Tuning a nanobody against a dynein light chain

The target is a dynein light chain from Digenea, the parasitic flukes. The nanobody's site lies mostly on helices, mixing small hydrophobic residues with charged ones, and extends onto neighbouring loops and strands. Nothing here is measured: every structure and outcome is computed.

Target sequence: MDEPETARIKSTDMSESMQSIAVDCCAAACERFKEERDIAKYIKNEFDKRYGGTWQCVVGKNFGCYVTHKKNHFIYFHLYLNAVLLYQADEKQQQQEHRQQHEQF

Starting nanobody: ELQLVESGGGLVQAGGSLTVSCAASGFTDSFFAMHWSRQAPGKERELVATIFSDGYTDYADTVKGRFTISRDNAKNTLYLQMNSLKPEDTAMYYCARNGSRDDLSIYWGQGTQVTVSG

Predicted structure:
Amino acid sequence: MDEPETARIKSTDMSESMQSIAVDCCAAACERFKEERDIAKYIKNEFDKRYGGTWQCVVGKNFGCYVTHKKNHFIYFHLYLNAVLLYQADEKQQQQEHRQQHEQF
Amino acid sequence: ELQLVESGGGLVQAGGSLTVSCAASGFTDSFFAMHWSRQAPGKERELVATIFSDGYTDYADTVKGRFTISRDNAKNTLYLQMNSLKPEDTAMYYCARNGSRDDLSIYWGQGTQVTVSG
């Protein structure tokens, strides 16, 4: 009997379909890779391919996180022993930060 | 209650084709990806193909161009069409998926044996 490793979605603003794909990508990555960095890379690359933009992914056991993210492009969940943060940065915030930096020079 | 049952395995000659299927029962939706994995004796399990809820498919490099994953949501059935089979494709083939949004545990079938002679 396989003990259910409780996957728990802790916080998200993704659609339900995107949430399921994030969890599925993580499950597939855990089947292929043992290292947290490789798991994160796989998940990020899959989301880049499917949804475009530049996704960021963090995988670990125990961490706090707070990020500024694009609407509907954020999930934080647990699968097996891994905590996973997956998000896409807010494009408008990035443009403002680049503009402010340019104006300071 | 949640059950995955593979079928369609058998003995096939190298260069031949075979389709394996996986009947899913007890699942309340079709939103999660379904996967095919395989395990040969003495080897680690290998993820072969995935079909996601949005229709996107992904394949192991070892099977790209030869294998096709598909699903029929009306029948709750997952398929793997295997063409140009090689002896190294010999393995037990398993299907898998997540259970529900409230419990994302992954469920596996019992497997179906594919043996490629040659």
């Amino acid at each position: 009997m396989d003990e259910p490793e409780t996957a728990r979605i802790k916080s998200t603003d993704m659609s339900e379909s995107m949430q399921s794909i994030a969890v599925d990508c993580c499950a597939a990555a855990c089947e292929r890779f043992k290292e947290e960095r490789d798991i994160a890379k796989y998940i990020k690359n899959e989301f880049d391919k499917r949804y475009g933009g530049t996704w960021q992914c963090v995988v670990g056991k125990n961490f706090g996180c707070y990020v500024t993210h694009k609407k509907n492009h954020f999930i934080y969940f647990h699968l097996y022993l891994n905590a996973v943060l997956l998000y896409q940065a807010d494009e408008k915030q990035q443009q403002q930060e680049h503009r402010q930096q340019h104006e300071q020079f | 209650e949640l059950q995955l049952v593979e079928s369609g395995g058998g003995l096939v000659q190298a260069g031949g084709s075979l389709t394996v299927s996986c009947a899913a029962s007890g699942f309340t939706d079709s939103f999660f990806a379904m996967h095919w994995s395989r395990q040969a004796p003495g080897k680690e399990r290998e993820l072969v193909a995935t079909i996601f809820s949005d229709g996107y498919t992904d394949y192991a490099d070892t099977v790209k161009g030869r294998f096709t994953i598909s699903r029929d949501n009306a029948k709750n059935t997952l398929y793997l069409q295997m063409n140009s089979l090689k002896p190294e494709d010999t393995a037990m083939y398993y299907c898998a998926r997540n259970g529900s949004r409230d419990d994302l545990s992954i469920y596996w079938g019992q497997g179906t044996q594919v043996t490629v002679s040659g």

Numbering is sequential along each chain and follows no antibody scheme. At the start, the binder's CDR1 loop meets target Ser20 and Asp24, CDR2 lies around target Arg50, and CDR3 reaches target Ala7, Glu16, Val23 and Tyr80. Each mutant is made from the best design so far, the incumbent, and compared with it.

What consequence do Phe31 to Tyr and Phe32 to Asn together have for binding?

Prediction: Binding becomes weaker. In the incumbent's CDR1, Phe31 makes a backbone hydrogen bond to target Ser20, and Phe32 rests against target Ser20 and Asp24. The mutant cannot be placed reliably, and neither edit can be blamed alone.

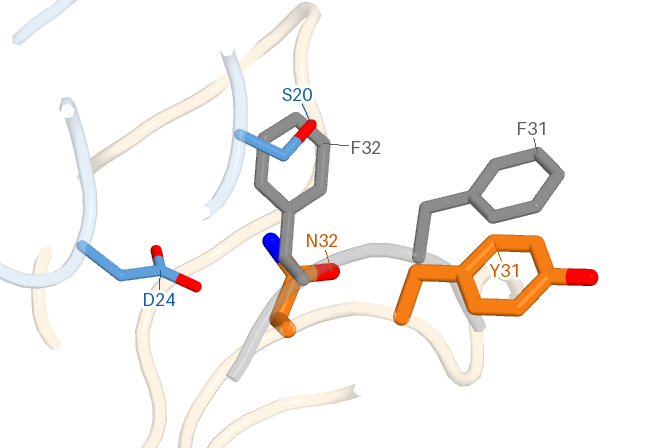
Phe31 to Tyr and Phe32 to Asn, with old side chains gray, new ones orange, and target Ser20 and Asp24 blue. Throughout, dashed lines are the polar contacts of just the one model drawn; the text goes by what most predictions agree on, which may be fewer bonds.

Which better describes the mutant with Phe52 to Gln and Tyr59 to Val: a stronger binder than the incumbent, or a weaker one?

Prediction: A weaker one, with no dependable pose. In CDR2, Phe52 covers target Ile21, Asp24, Cys25 and Arg50, whereas Tyr59 only grazes target Arg32. Losing the Phe52 ring is the likelier cause, though the edits are not separated.

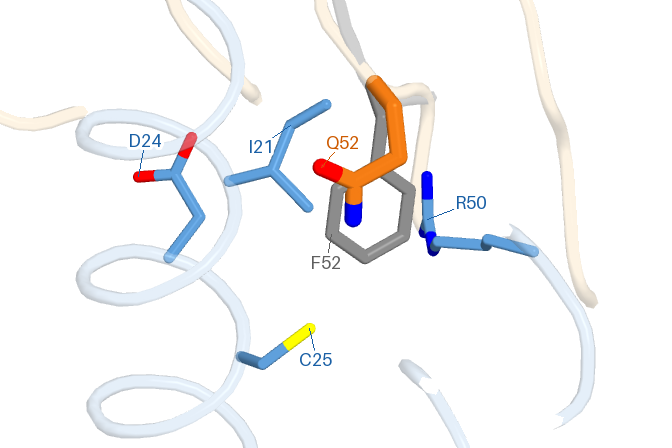
Phe52 to Gln, laid onto the earlier pose, with target Ile21, Asp24, Cys25 and Arg50.

What happens to binding in the Asp54 to Tyr mutant?

Prediction: It likely goes down. Asp54 in CDR2 forms a salt bridge with target Arg50, which neutral tyrosine cannot replace. The mutant's own placement is uncertain.

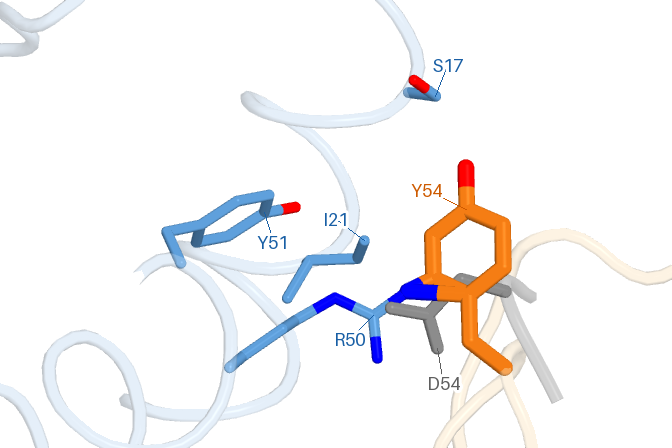
Asp54 to Tyr, with target Ser17, Ile21, Arg50 and Tyr51.

Does Phe31 to Ile make this nanobody a weaker binder?

Prediction: Not weaker, just about equivalent. The backbone hydrogen bond to target Ser20 gives way to glancing contact with Ser20 and Asp24, suggesting that neither this bond nor the ring is essential. The incumbent stays.

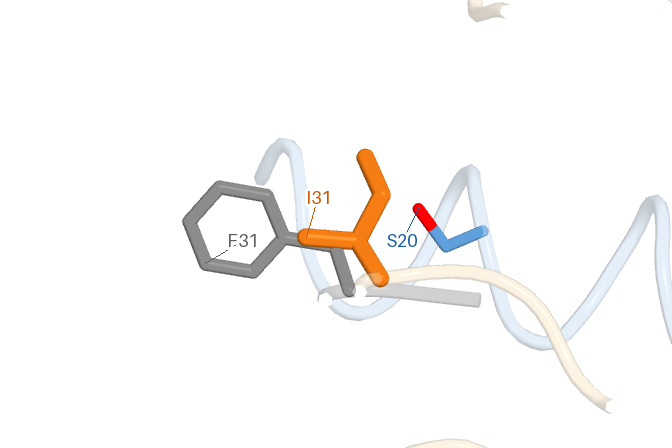
Phe31 to Ile beside target Ser20.

Does Phe31 to Leu damage the interface?

Prediction: No, binding likely holds. Leucine keeps the hydrogen bond to target Ser20, which uses the binder's backbone and needs no ring. With no clear gain, Phe31 remains.

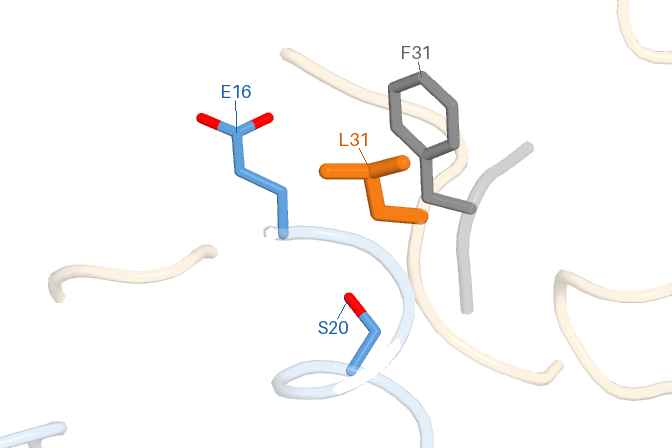
Phe31 to Leu, with target Glu16 and Ser20.

What is the impact of Ile106 to Val on binding strength?

Prediction: Binding strength is essentially unaffected. Both side chains lie against target Tyr80 from CDR3, so isoleucine's extra carbon seems to add little. The starting design is still the incumbent.

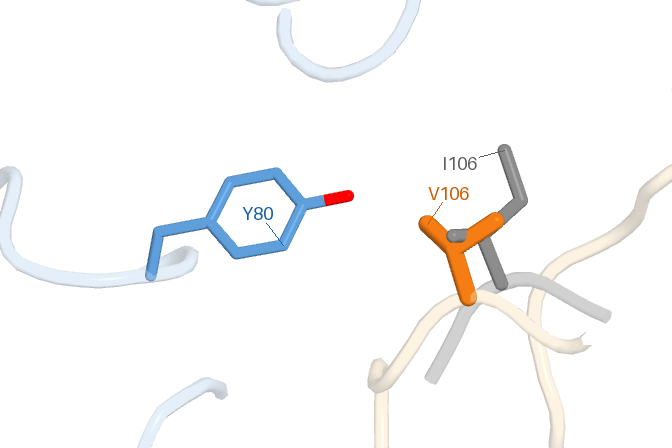
Ile106 to Val beside target Tyr80.

What consequence does Tyr56 to Phe have for binding?

Prediction: Binding becomes stronger. This CDR2 ring stays against target Arg50 but loses its hydroxyl and its hydrogen bond to target Lys49, while binder Phe52 loses contact with target Ile21. Lost contacts do not explain a gain, though the hydroxyl's bond may not have repaid the cost of shedding water. Phe56 is carried forward.

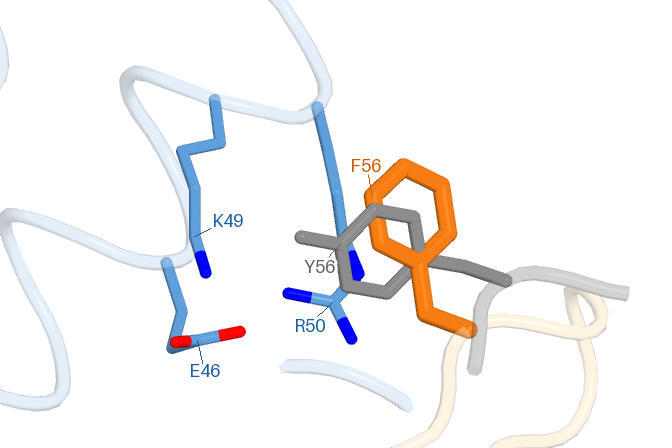
Tyr56 to Phe, with target Glu46, Lys49 and Arg50.

Is the Asp54 to Phe mutant a stronger binder than the incumbent, or a weaker one?

Prediction: A far weaker one. In this incumbent, Asp54 touches target Ile21 as well as pairing with Arg50. A ring might seem to suit Ile21, but no trustworthy pose emerges, suggesting that the charge matters more.

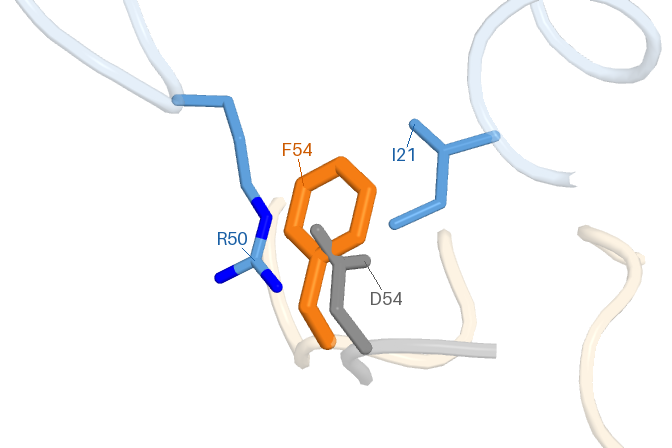
Asp54 to Phe, with target Ile21 and Arg50.

What happens to binding with Asp54 to Pro?

Prediction: It likely goes down sharply, and the pose is unresolved. Proline constrains the loop's backbone and, like both aromatic replacements, cannot form a salt bridge with target Arg50. That shared loss is the simplest explanation for all three.

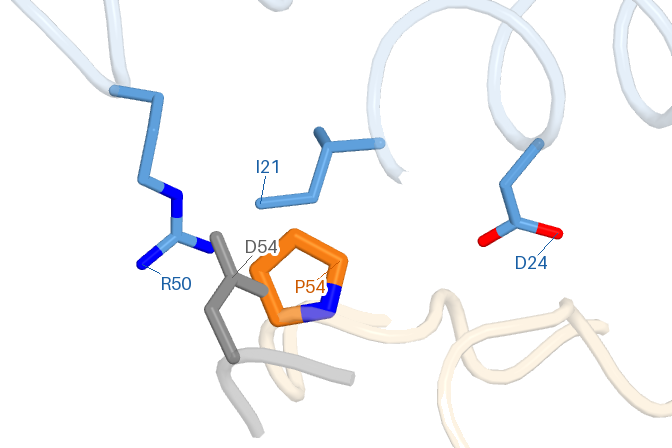
Asp54 to Pro, with target Ile21, Asp24 and Arg50.

Might Phe56 to Arg make this a weaker binder?

Prediction: Yes, a weaker binder. Arginine still lies along target Arg50, but the neighbouring positive charges probably repel. New contacts elsewhere, binder Phe32 with target Val23 and a backbone hydrogen bond from binder Leu104 to target Ala7, do not compensate.

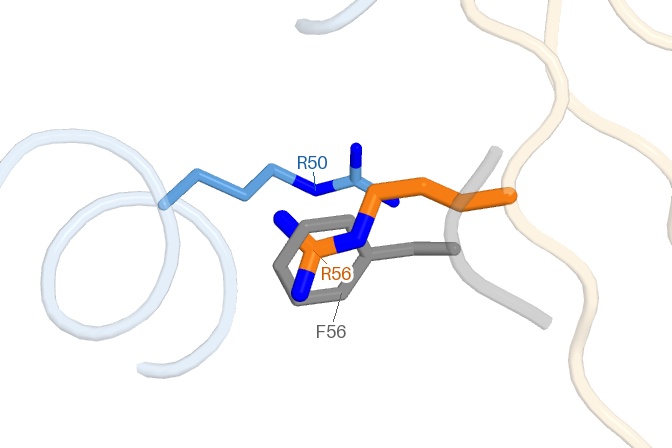
Phe56 to Arg beside target Arg50.

Do Ser105 to Arg and Ile106 to Leu together damage the interface?

Prediction: No, they likely benefit binding greatly. In CDR3, Ser105 only brushes target Glu5 and Thr6, and Arg105 finds no consistent partner. Leu106 rests on target Glu31, whereas Ile106 meets Tyr80. Elsewhere, binder Thr50 gains a hydrogen bond to target Arg32, and binder Phe52 and Asp54 gain packing with target Ala28 and Arg50 respectively, while binder Ala33 loses its packing with target Asp24. The nanobody may sit better overall, but neither edit can take sole credit. Both join the incumbent.

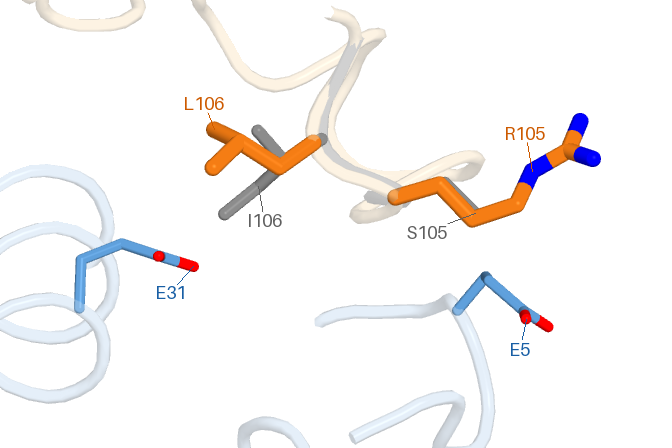
Ser105 to Arg and Ile106 to Leu, with the old binder laid onto the new pose beside target Glu5 and Glu31.

What impact does Phe31 to Thr have on binding strength?

Prediction: Binding strength decreases greatly. Phe31 now leans on target Ser20; threonine hydrogen bonds to it instead, and the pose shifts. Binder Phe32, Ala33 and Leu47 gain contacts, but His35 and Phe52 leave target Ala28, and binder Thr50 loses its bond to target Arg32. Since isoleucine and leucine are tolerated in the starting design, position 31 may need a sizeable nonpolar side chain.

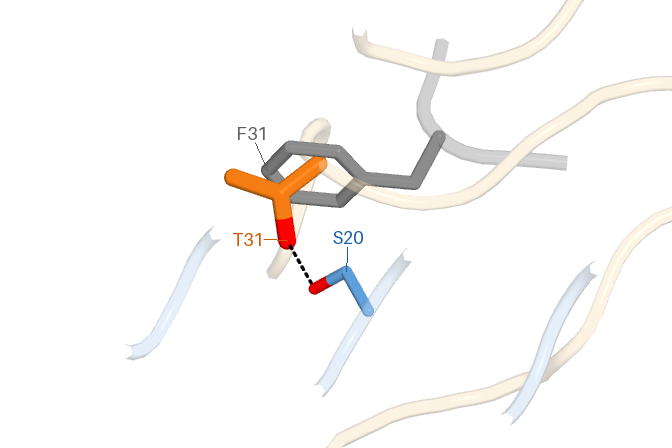
Phe31 to Thr beside target Ser20.

What consequence does Asp29 to Phe have for binding?

Prediction: Binding becomes stronger. Neither residue at this CDR1 position keeps contact with the target, so the effect is presumably indirect. Binder Thr57 gains a backbone hydrogen bond to target Lys49, and binder Asn98 gains bonds to the backbone of target Asp24 and Ala28. These may outweigh the lost contacts of binder Phe32 and Ala33 with target Asp24, and of binder Arg101 with target Ser20. Phe29 is carried forward.

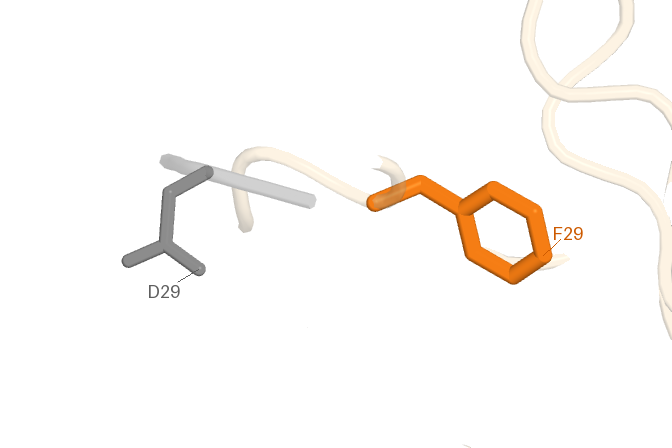
Asp29 to Phe, with the old binder laid onto the new pose and no target residue near enough to draw.

Which better describes the mutant with Leu104 to Lys and Arg105 to Leu: stronger than the incumbent, or weaker?

Prediction: Far weaker, with no reliable placement. Leu104 in CDR3 nestles among target Glu5, Thr6, Ala7, Leu79 and Tyr80, making backbone hydrogen bonds to Glu5 and Tyr80, while binder Arg105 now touches target Pro4. Putting lysine's charge in leucine's snug place is probably costly, although either edit could contribute.

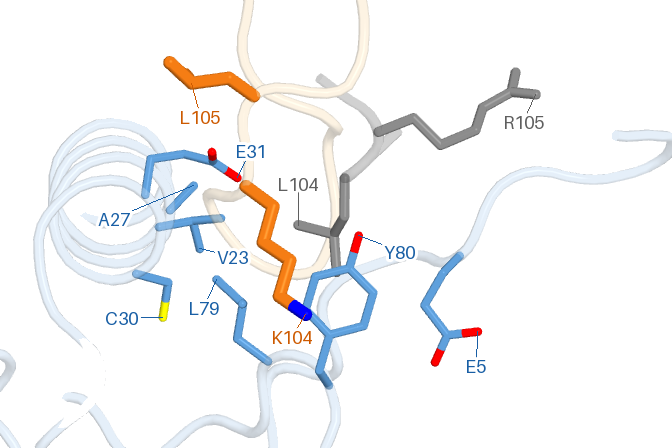
Leu104 to Lys and Arg105 to Leu, laid onto the earlier pose, with target residues including Glu5, Leu79 and Tyr80.

What happens to binding in the Asp103 to Tyr mutant?

Prediction: It likely drops steeply. Asp103 in CDR3 sits against target Pro4, whereas tyrosine only skims target Glu5 and Tyr80. Binder Ala33 regains contact with target Asp24, but binder Thr57, Asn98 and Leu104 lose contacts with target Lys49, Ala28 and Thr6 respectively. The bulky ring may unsettle the loop's fit.

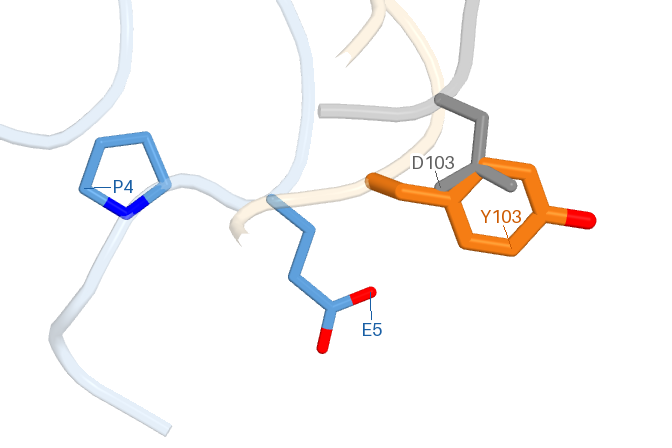
Asp103 to Tyr, with target Pro4 and Glu5.

Does Phe56 to Glu make this a weaker binder?

Prediction: Yes, a far weaker one. Phe56 now lies against target Lys49 and Arg50, whose charges might seem to invite an acid, yet the mutant finds no convincing pose. With arginine also losing here, the position seems to want a nonpolar ring against those long side chains.

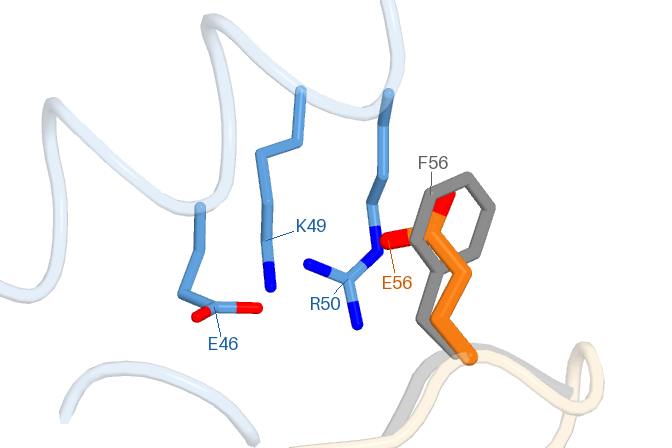
Phe56 to Glu, laid onto the earlier pose, with target Glu46, Lys49 and Arg50.

Would Asn98 to Gly with Asp103 to Glu damage the interface?

Prediction: Yes, binding likely suffers. Asn98 in CDR3 bonds to the backbone of target Asp24 and Ala28 and fits against Ala27 and Ala28; glycine keeps none of this. Binder Glu103 trades target Pro4 for faint contact with Glu5 and Thr6. Either loss may matter, and a new contact between binder Arg101 and target Val23 does not offset them.

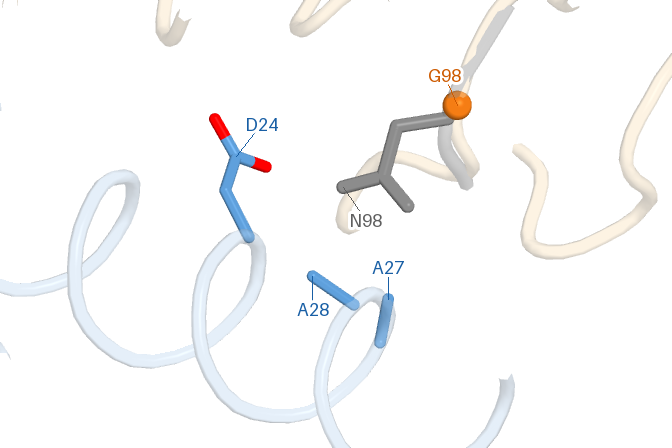
Asn98 to Gly, with target Asp24, Ala27 and Ala28.

What is the impact of Asn98 to Trp on binding strength?

Prediction: Binding strength decreases greatly. Tryptophan still meets target Ala27 and Ala28 but lacks asparagine's hydrogen bonds. Binder His35 and Phe52 also lose target Ala28, and binder Thr57 loses its bond to target Lys49. A compact amide seems to fit where a large ring displaces its neighbours.

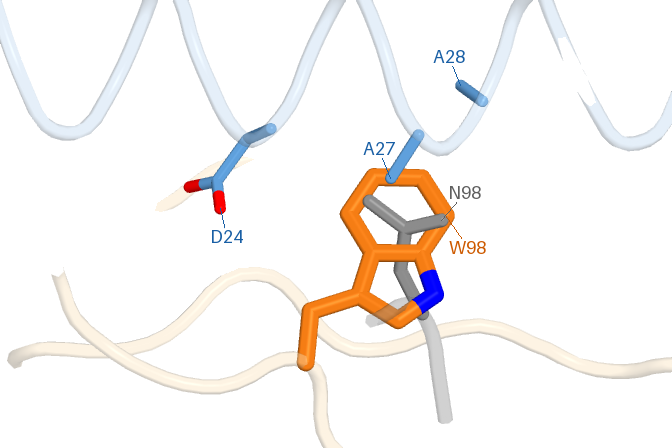
Asn98 to Trp, with target Asp24, Ala27 and Ala28.

The best design carries Asp29 to Phe, Tyr56 to Phe, Ser105 to Arg and Ile106 to Leu. It is predicted to bind far better than the start, with a confidently modelled interface.

Final sequence: ELQLVESGGGLVQAGGSLTVSCAASGFTFSFFAMHWSRQAPGKERELVATIFSDGFTDYADTVKGRFTISRDNAKNTLYLQMNSLKPEDTAMYYCARNGSRDDLRLYWGQGTQVTVSG

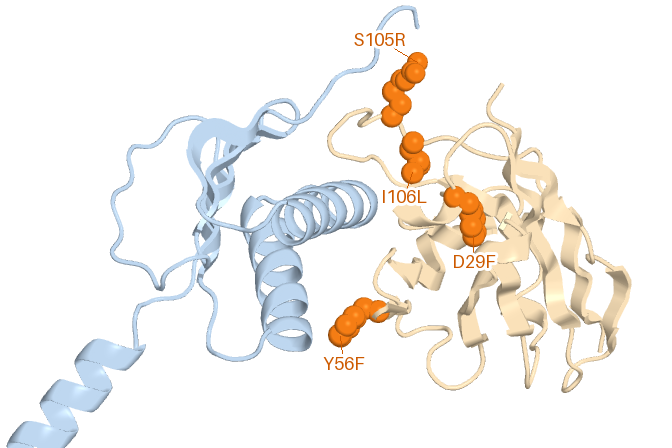
The final complex, with the target pale blue, the binder pale orange, and side chains that differ from the start as orange spheres.

The predictions favor a binder whose CDR2 surrounds target Arg50 with an aromatic ring at 52, an acid at 54 and a nonpolar ring at 56. In CDR3, they favor a compact hydrogen-bonding side chain at 98, aspartate at 103, and leucine at 104 beside target Leu79 and Tyr80, along with the pair Arg105 and Leu106. The cases for Phe52 and Leu104 rest on contacts and paired edits. Binder Asp58 and Arg101 add salt bridges to target Arg32 and Glu16, though no mutant tests them. In CDR1, the favored choices are phenylalanine at 29 and a sizeable hydrophobic residue at 31.

The predictions argue against removing the binder's charge at 54, placing either charge at 56, crowding 98 or 103 with a large ring, or putting threonine at 31. An added hydrogen bond or an apparently complementary charge is worth judging by how the whole modelled interface responds.